The target is a DUF2442 domain-containing protein from unclassified Bacteroidota.

Target sequence: MKNIKIEGFWNIIPKIKKISFHIKGKIQVDFEDGRSIIIPLLYFPSIKKLNTKERKKWYLFGNGFSFEDSNEVFHIEQILGNFQKYKHETK

Starting minibinder sequence: MSEKEIQKKILREILPYLEKALERAKKEGKTKLMLSDILRRLLSFIRQNPKFKAQQRKMVQLIAELFPDSQKEYTFDEIRQTIKKAIQ

All structures and changes in binding described here are computational predictions, not measurements.

## Variant 1: Q56K/R57L

The edits Q56K/R57L, both in helix 3, sharply decrease predicted affinity. In the starting binder, Gln56 hydrogen-bonds to target Tyr59. Binder Arg57 lies against the same tyrosine, hydrogen-bonds to the backbone of target Trp58 and forms a salt bridge with target Glu68. Leucine can make neither polar interaction, which may explain the loss, but the variant has no reliable pose to inspect. The starting design remains the parent sequence.

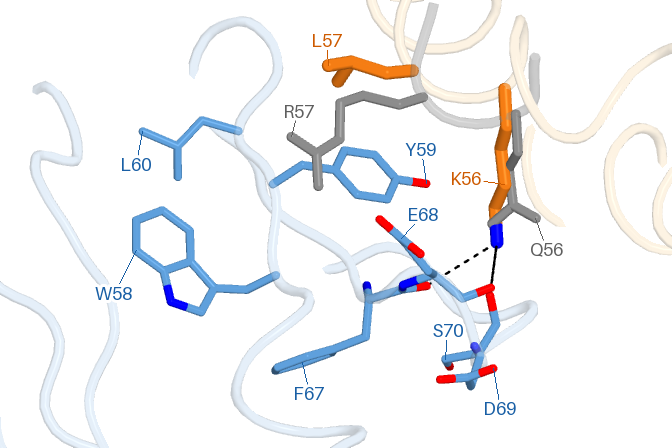
Q56K/R57L, with old side chains in gray, new ones in orange and target residues, including Trp58, Tyr59 and Glu68, in blue. Dashes in these pictures mark polar contacts in a single prediction; the text goes by what most predictions agree on, which may be fewer bonds.

## Variant 2: S36V/R57F

S36V/R57F is predicted to bind worse than the parent sequence. In helix 2, binder Ser36 only grazes target Val73, whereas valine rests against target Val73 and Tyr86. Binder Phe57 touches target Tyr59 and Glu68 but lacks arginine's salt bridge and backbone hydrogen bond. The added nonpolar contact apparently fails to make up for these losses.

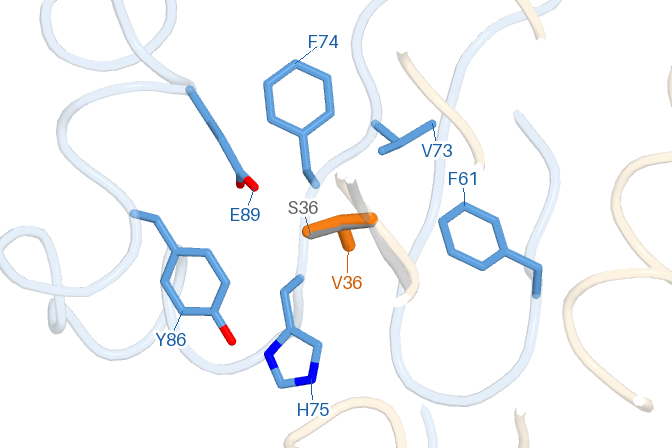
S36V near target Val73 and Tyr86, with the old binder laid onto the new pose.

## Variant 3: L39R/Q56Y

With L39R/Q56Y, the design ranks far lower, and no dependable binding mode emerges. In the parent sequence, Leu39 of helix 2 sits against target Phe61 and Val73, a hydrophobic patch likely to suit a charged arginine poorly. A bulky tyrosine at binder position 56 may also disrupt the hydrogen bond to target Tyr59.

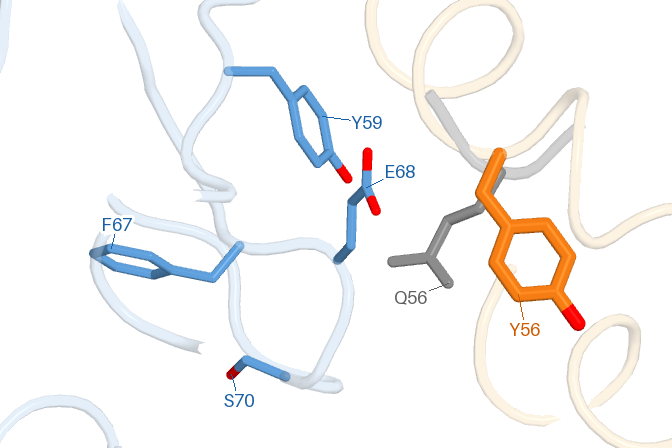
Q56Y near target Tyr59 and Glu68, with the variant laid onto the earlier design's pose.

## Variant 4: I63V/F67L

Predicted affinity increases with I63V/F67L. Neither binder position 63, in helix 3, nor 67, in the following loop, touches the target consistently before or after the edits. Elsewhere, binder Arg57 gains packing against target Glu68, while binder Gln56 loses its hydrogen bond to target Tyr59. The smaller side chains may let the helices settle differently, but the contacts do not explain the gain. This variant becomes the parent sequence.

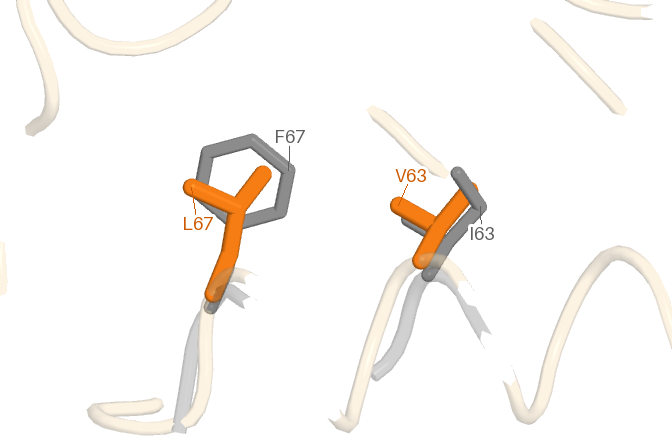
I63V/F67L, with no target residue close enough to be drawn.

## Variant 5: L43H/R57E

L43H/R57E is predicted to destabilize the complex greatly, and the binder cannot be placed with confidence. Glutamate at binder position 57 would put a negative charge beside target Glu68, probably turning attraction into repulsion. In helix 2, the more polar histidine replaces a leucine that leans on target Asn71, so either edit could contribute.

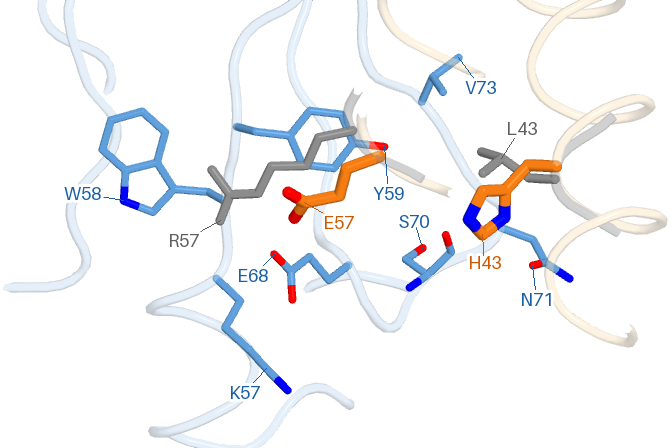
L43H/R57E near target Tyr59, Glu68 and Asn71, with the variant laid onto the earlier design's pose.

## Variant 6: S36H/R57W

The pair S36H/R57W ranks far below the parent sequence and yields no trustworthy pose. Tryptophan offers a broad aromatic face but cannot reproduce the charge pairing of binder Arg57 with target Glu68. Histidine may also fit poorly where binder Ser36 only brushes target Val73 and His75.

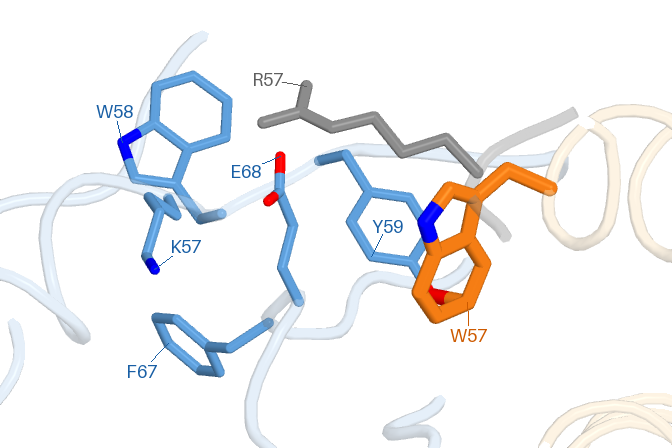
R57W beside target Trp58, Tyr59 and Glu68.

## Variant 7: R40H/A64L

A large decrease in predicted affinity follows R40H/A64L. In the parent sequence, Arg40 of helix 2 forms a salt bridge with target Glu72, and Ala64 of helix 3 lies against target Phe61. The shorter, mostly neutral histidine probably forfeits the bridge, and leucine may crowd the aromatic ring. The variant's placement is too uncertain to check either idea.

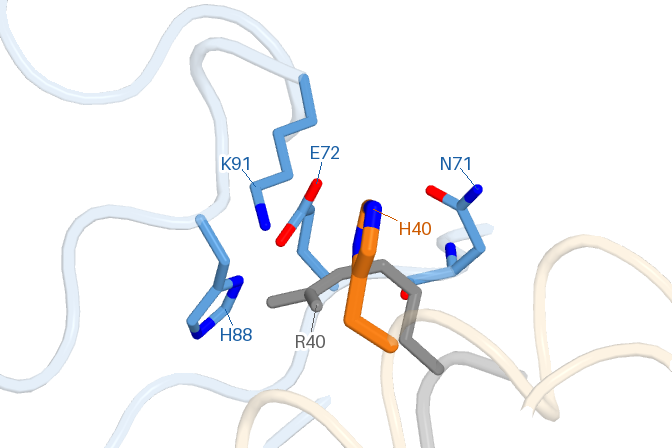
R40H with target Asn71, Glu72, His88 and Lys91.

## Variant 8: S36N/R47K

S36N/R47K, both in helix 2, is predicted to stabilize the complex. Binder Asn36 reaches farther than serine, meeting target Phe61 and Val73 and hydrogen-bonding to the backbone of target Phe74. Binder Lys47 still touches target Asn71 but gives up arginine's hydrogen bonds to that residue and to the target backbone at Glu68 and Asp69.

Target Glu89 also gains a salt bridge with binder Arg41, although the like charge of binder Asp37 comes close. The contacts suggest that Asn36 drives the improvement, but the edits are not tested separately. Both are carried into the new parent sequence.

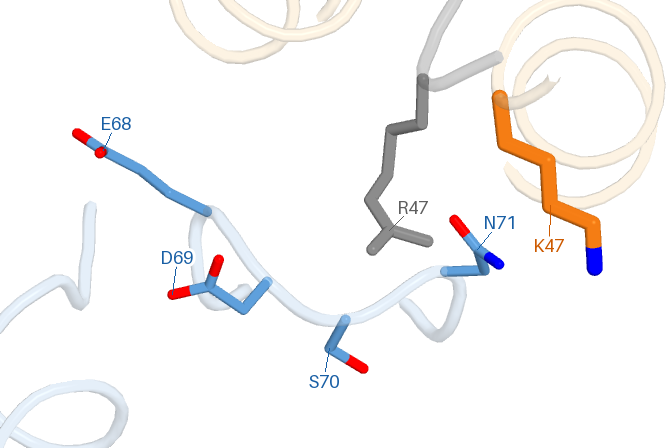
R47K beside target Glu68, Asp69, Ser70 and Asn71.

## Variant 9: D37W/R57Y

The D37W/R57Y variant is predicted to bind much worse. In helix 2, binder Trp37 removes the like charge near target Glu89, but also the hydrogen bond that aspartate makes to that residue's backbone. Binder Tyr57 stays against target Tyr59 without bridging to target Glu68. Although unedited, binder Asn36 loses its contacts with target Phe61 and Phe74, suggesting a wider shift of the interface.

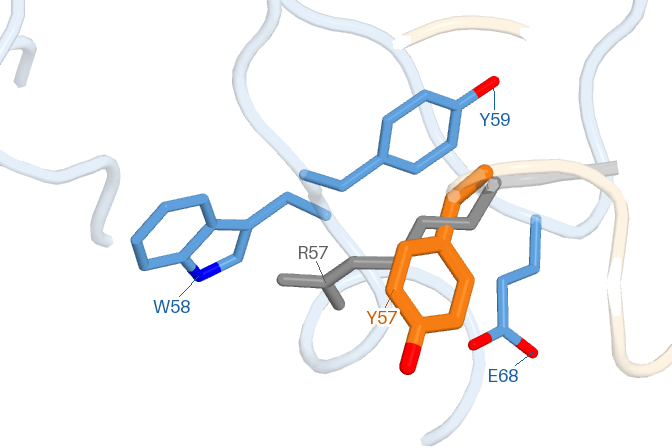
R57Y with target Trp58, Tyr59 and Glu68.

## Variant 10: R24K/F52L

R24K/F52L ranks higher than the parent sequence. Binder positions 24, in helix 1, and 52, in helix 3, make no lasting target contact in either form. The new interactions arise elsewhere: binder Lys30 forms a salt bridge with target Glu89, and binder Lys53 hydrogen-bonds to target Asn71. The benefit is therefore probably indirect and cannot be assigned to one edit. This variant takes over as the parent sequence.

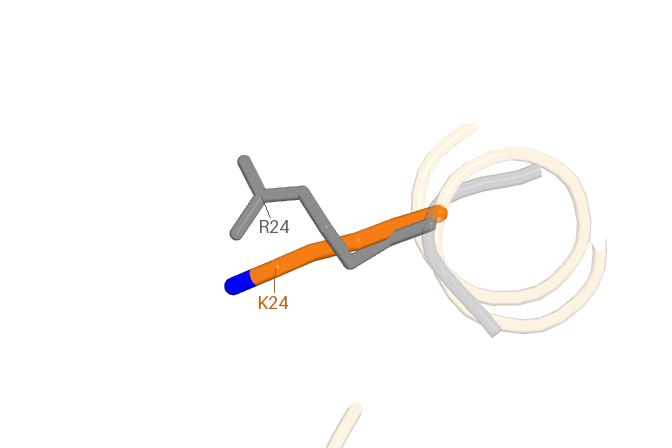
R24K, with no target residue near enough to be shown.

## Variant 11: M34T/N36S

Predicted affinity decreases steeply with M34T/N36S. Binder Met34 extends from a loop to target Tyr86 and Lys87, whereas the shorter threonine keeps no regular contact. Binder Ser36 hydrogen-bonds to target Tyr86 but gives up asparagine's contacts with target Phe61, Val73 and Phe74. Side-chain reach seems to matter along this stretch.

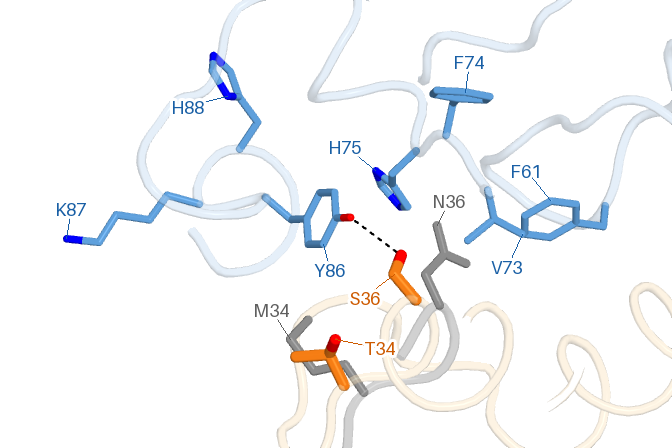
M34T/N36S near target Phe61, Val73, Phe74, Tyr86 and Lys87.

## Variant 12: N36S/L52F

N36S/L52F restores two starting residues and is predicted to bind far worse. Binder Ser36 merely skims target Val73, His75 and Tyr86, with no bond to the target Phe74 backbone, while binder position 52 remains out of steady contact. As in variant 11, target Glu89 loses its bonds to binder Lys30 and Asp37. The shared N36S edit is a likely cause of both declines, though it never appears alone.

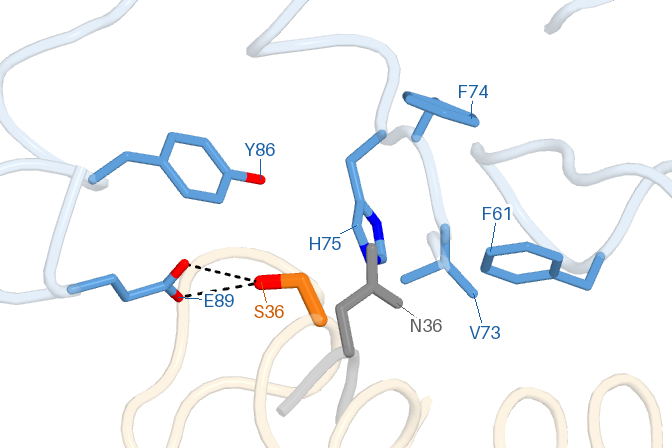
N36S with target Val73, Phe74, His75 and Tyr86.

## Variant 13: L33R/R57I

The edits L33R/R57I are predicted to destabilize the complex. In a binder loop, Arg33 forms a salt bridge with target Glu89, which leucine scarcely reaches. Binder Ile57 contacts target Tyr59 and Glu68 but has no charge to pair with the latter, and binder Asn36 loses its backbone hydrogen bond. A new salt bridge at one site does not appear to offset these losses.

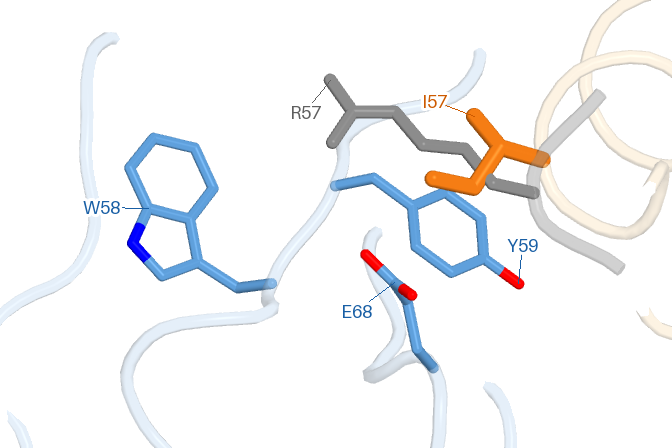
R57I next to target Trp58, Tyr59 and Glu68.

## Variant 14: L43F/Q56R

With L43F/Q56R, the binder ranks much lower. Its Phe43 touches target Asn71, as leucine does. Binder Arg56 keeps glutamine's hydrogen bond to the target Ser70 backbone and adds one to Asn71, but drops those to target Tyr59 and the Phe67 backbone. Binder Asn36 also separates from target Phe61 and Phe74, so the larger side chains may be displacing the binder.

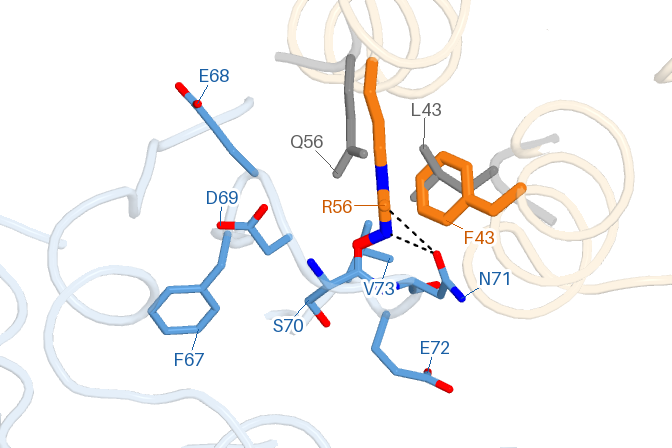
L43F/Q56R near target Phe67, Ser70 and Asn71.

## Variant 15: N36I/Q71K

N36I/Q71K decreases predicted affinity. Binder Ile36 nestles among target Val73, Phe74, His75 and Tyr86, yet its side chain cannot hydrogen-bond to the backbone. In a binder loop, Lys71 trades glutamine's contact with target Tyr86 for contact with target Ile13 and a salt bridge to target Glu77. Binder Asp37 meanwhile loses its bond to the target Glu89 backbone. Hydrophobic packing at position 36 may be a poor substitute for a well-placed amide.

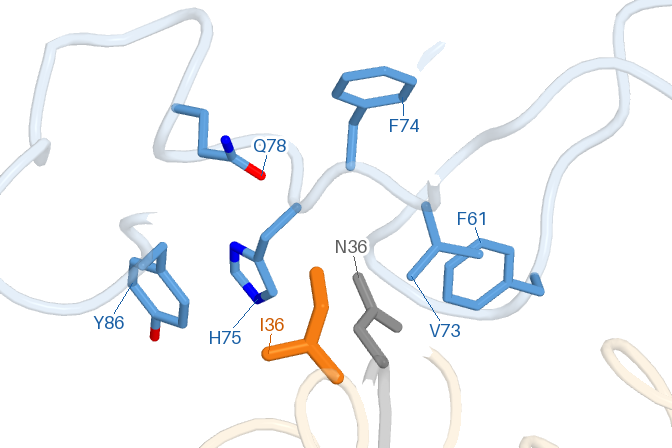
N36I among target Val73, Phe74, His75 and Tyr86.

## Variant 16: D37S/R57G

The D37S/R57G variant is predicted to bind far worse than the parent sequence. Binder Ser37 relieves the like charge near target Glu89 but loses the backbone hydrogen bond there and the contact with target His88. Binder Gly57 hardly meets target Tyr59 and cannot pair with target Glu68. Glycine's flexibility may also weaken helix 3.

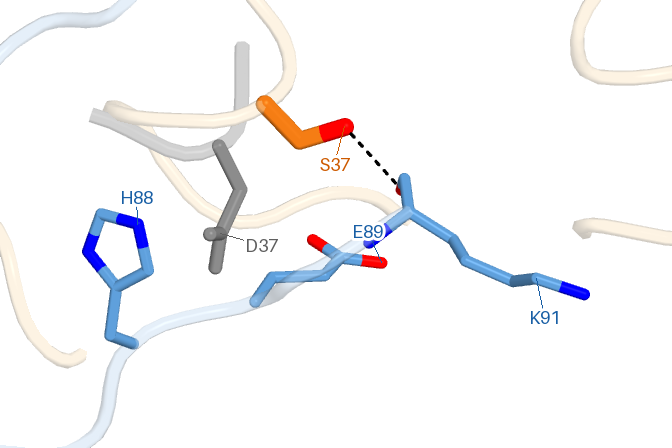
D37S beside target His88, Glu89 and Lys91.

## Variant 17: N36A/D37S

N36A/D37S is predicted to destabilize the complex severely. Binder Ala36 contacts target Tyr86 in place of Phe61, Val73 and Phe74. Binder Ser37 hydrogen-bonds to target Glu89 but no longer touches target His88, and the salt bridge between binder Arg57 and target Glu68 disappears. Again, removing an unfavorable charge does not seem to compensate for the lost interactions.

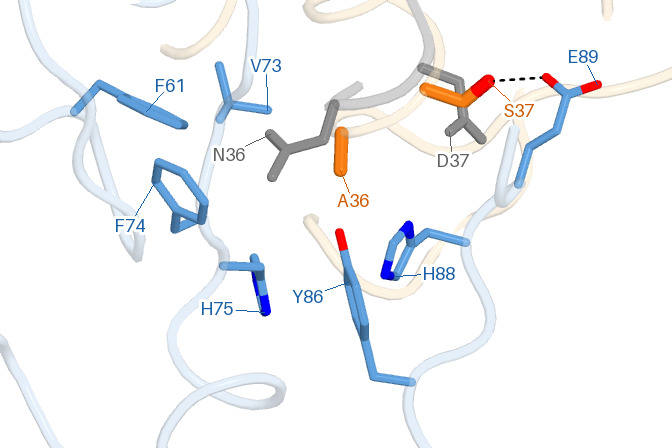
N36A/D37S near target Phe61, Phe74, Tyr86 and Glu89.

## The final design and what the target favors

Variant 10 is the best design overall. It carries R24K/S36N/R47K/F52L/I63V/F67L and is predicted to bind far better than the starting minibinder.

Final sequence: MSEKEIQKKILREILPYLEKALEKAKKEGKTKLMLNDILRRLLSFIKQNPKLKAQQRKMVQLVAELLPDSQKEYTFDEIRQTIKKAIQ

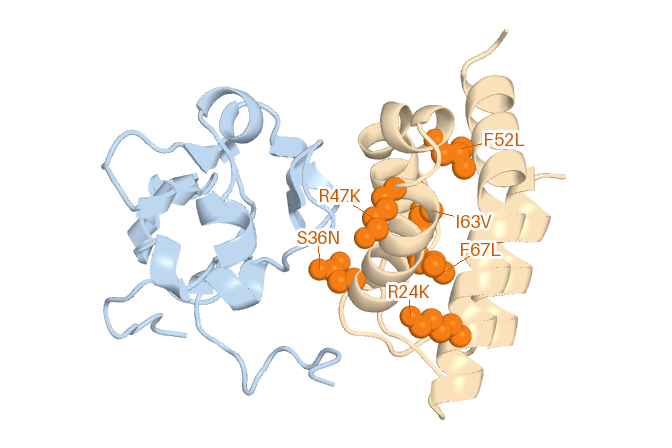
The final complex, with the target in pale blue, the binder in pale orange and side chains that differ from the start as orange spheres.

The predictions favor a binder whose helices 2 and 3 cover target Tyr59, Phe61 and Val73 with modestly sized nonpolar side chains, here Leu39, Val60 and Ala64. Beside this patch, they favor asparagine at binder position 36, which combines packing with a hydrogen bond to the target Phe74 backbone. They also favor arginine at binder position 57, which lies against target Tyr59 and pairs with Glu68. Every variant replacing Asn36 or Arg57 ranks lower, although each carries a second edit.

Around these positions, the preferred binder presents positive charges to target glutamates: Arg40 to Glu72, and Lys30 and Arg41 to Glu89. Binder Gln56 and Asp37 supply hydrogen bonds to the target backbone, while binder Met34 and Leu43 rest against target loops. Conservative edits away from the interface can also improve predicted affinity.

The predictions argue against removing or reversing the charge at binder position 57, giving up the amide at 36, or replacing Asp37 merely because it neighbors a like charge. More tentatively, since paired edits obscure the cause, they disfavor a charge at 39, shorter side chains at 34 and 40, and added bulk at 43, 56 and 64.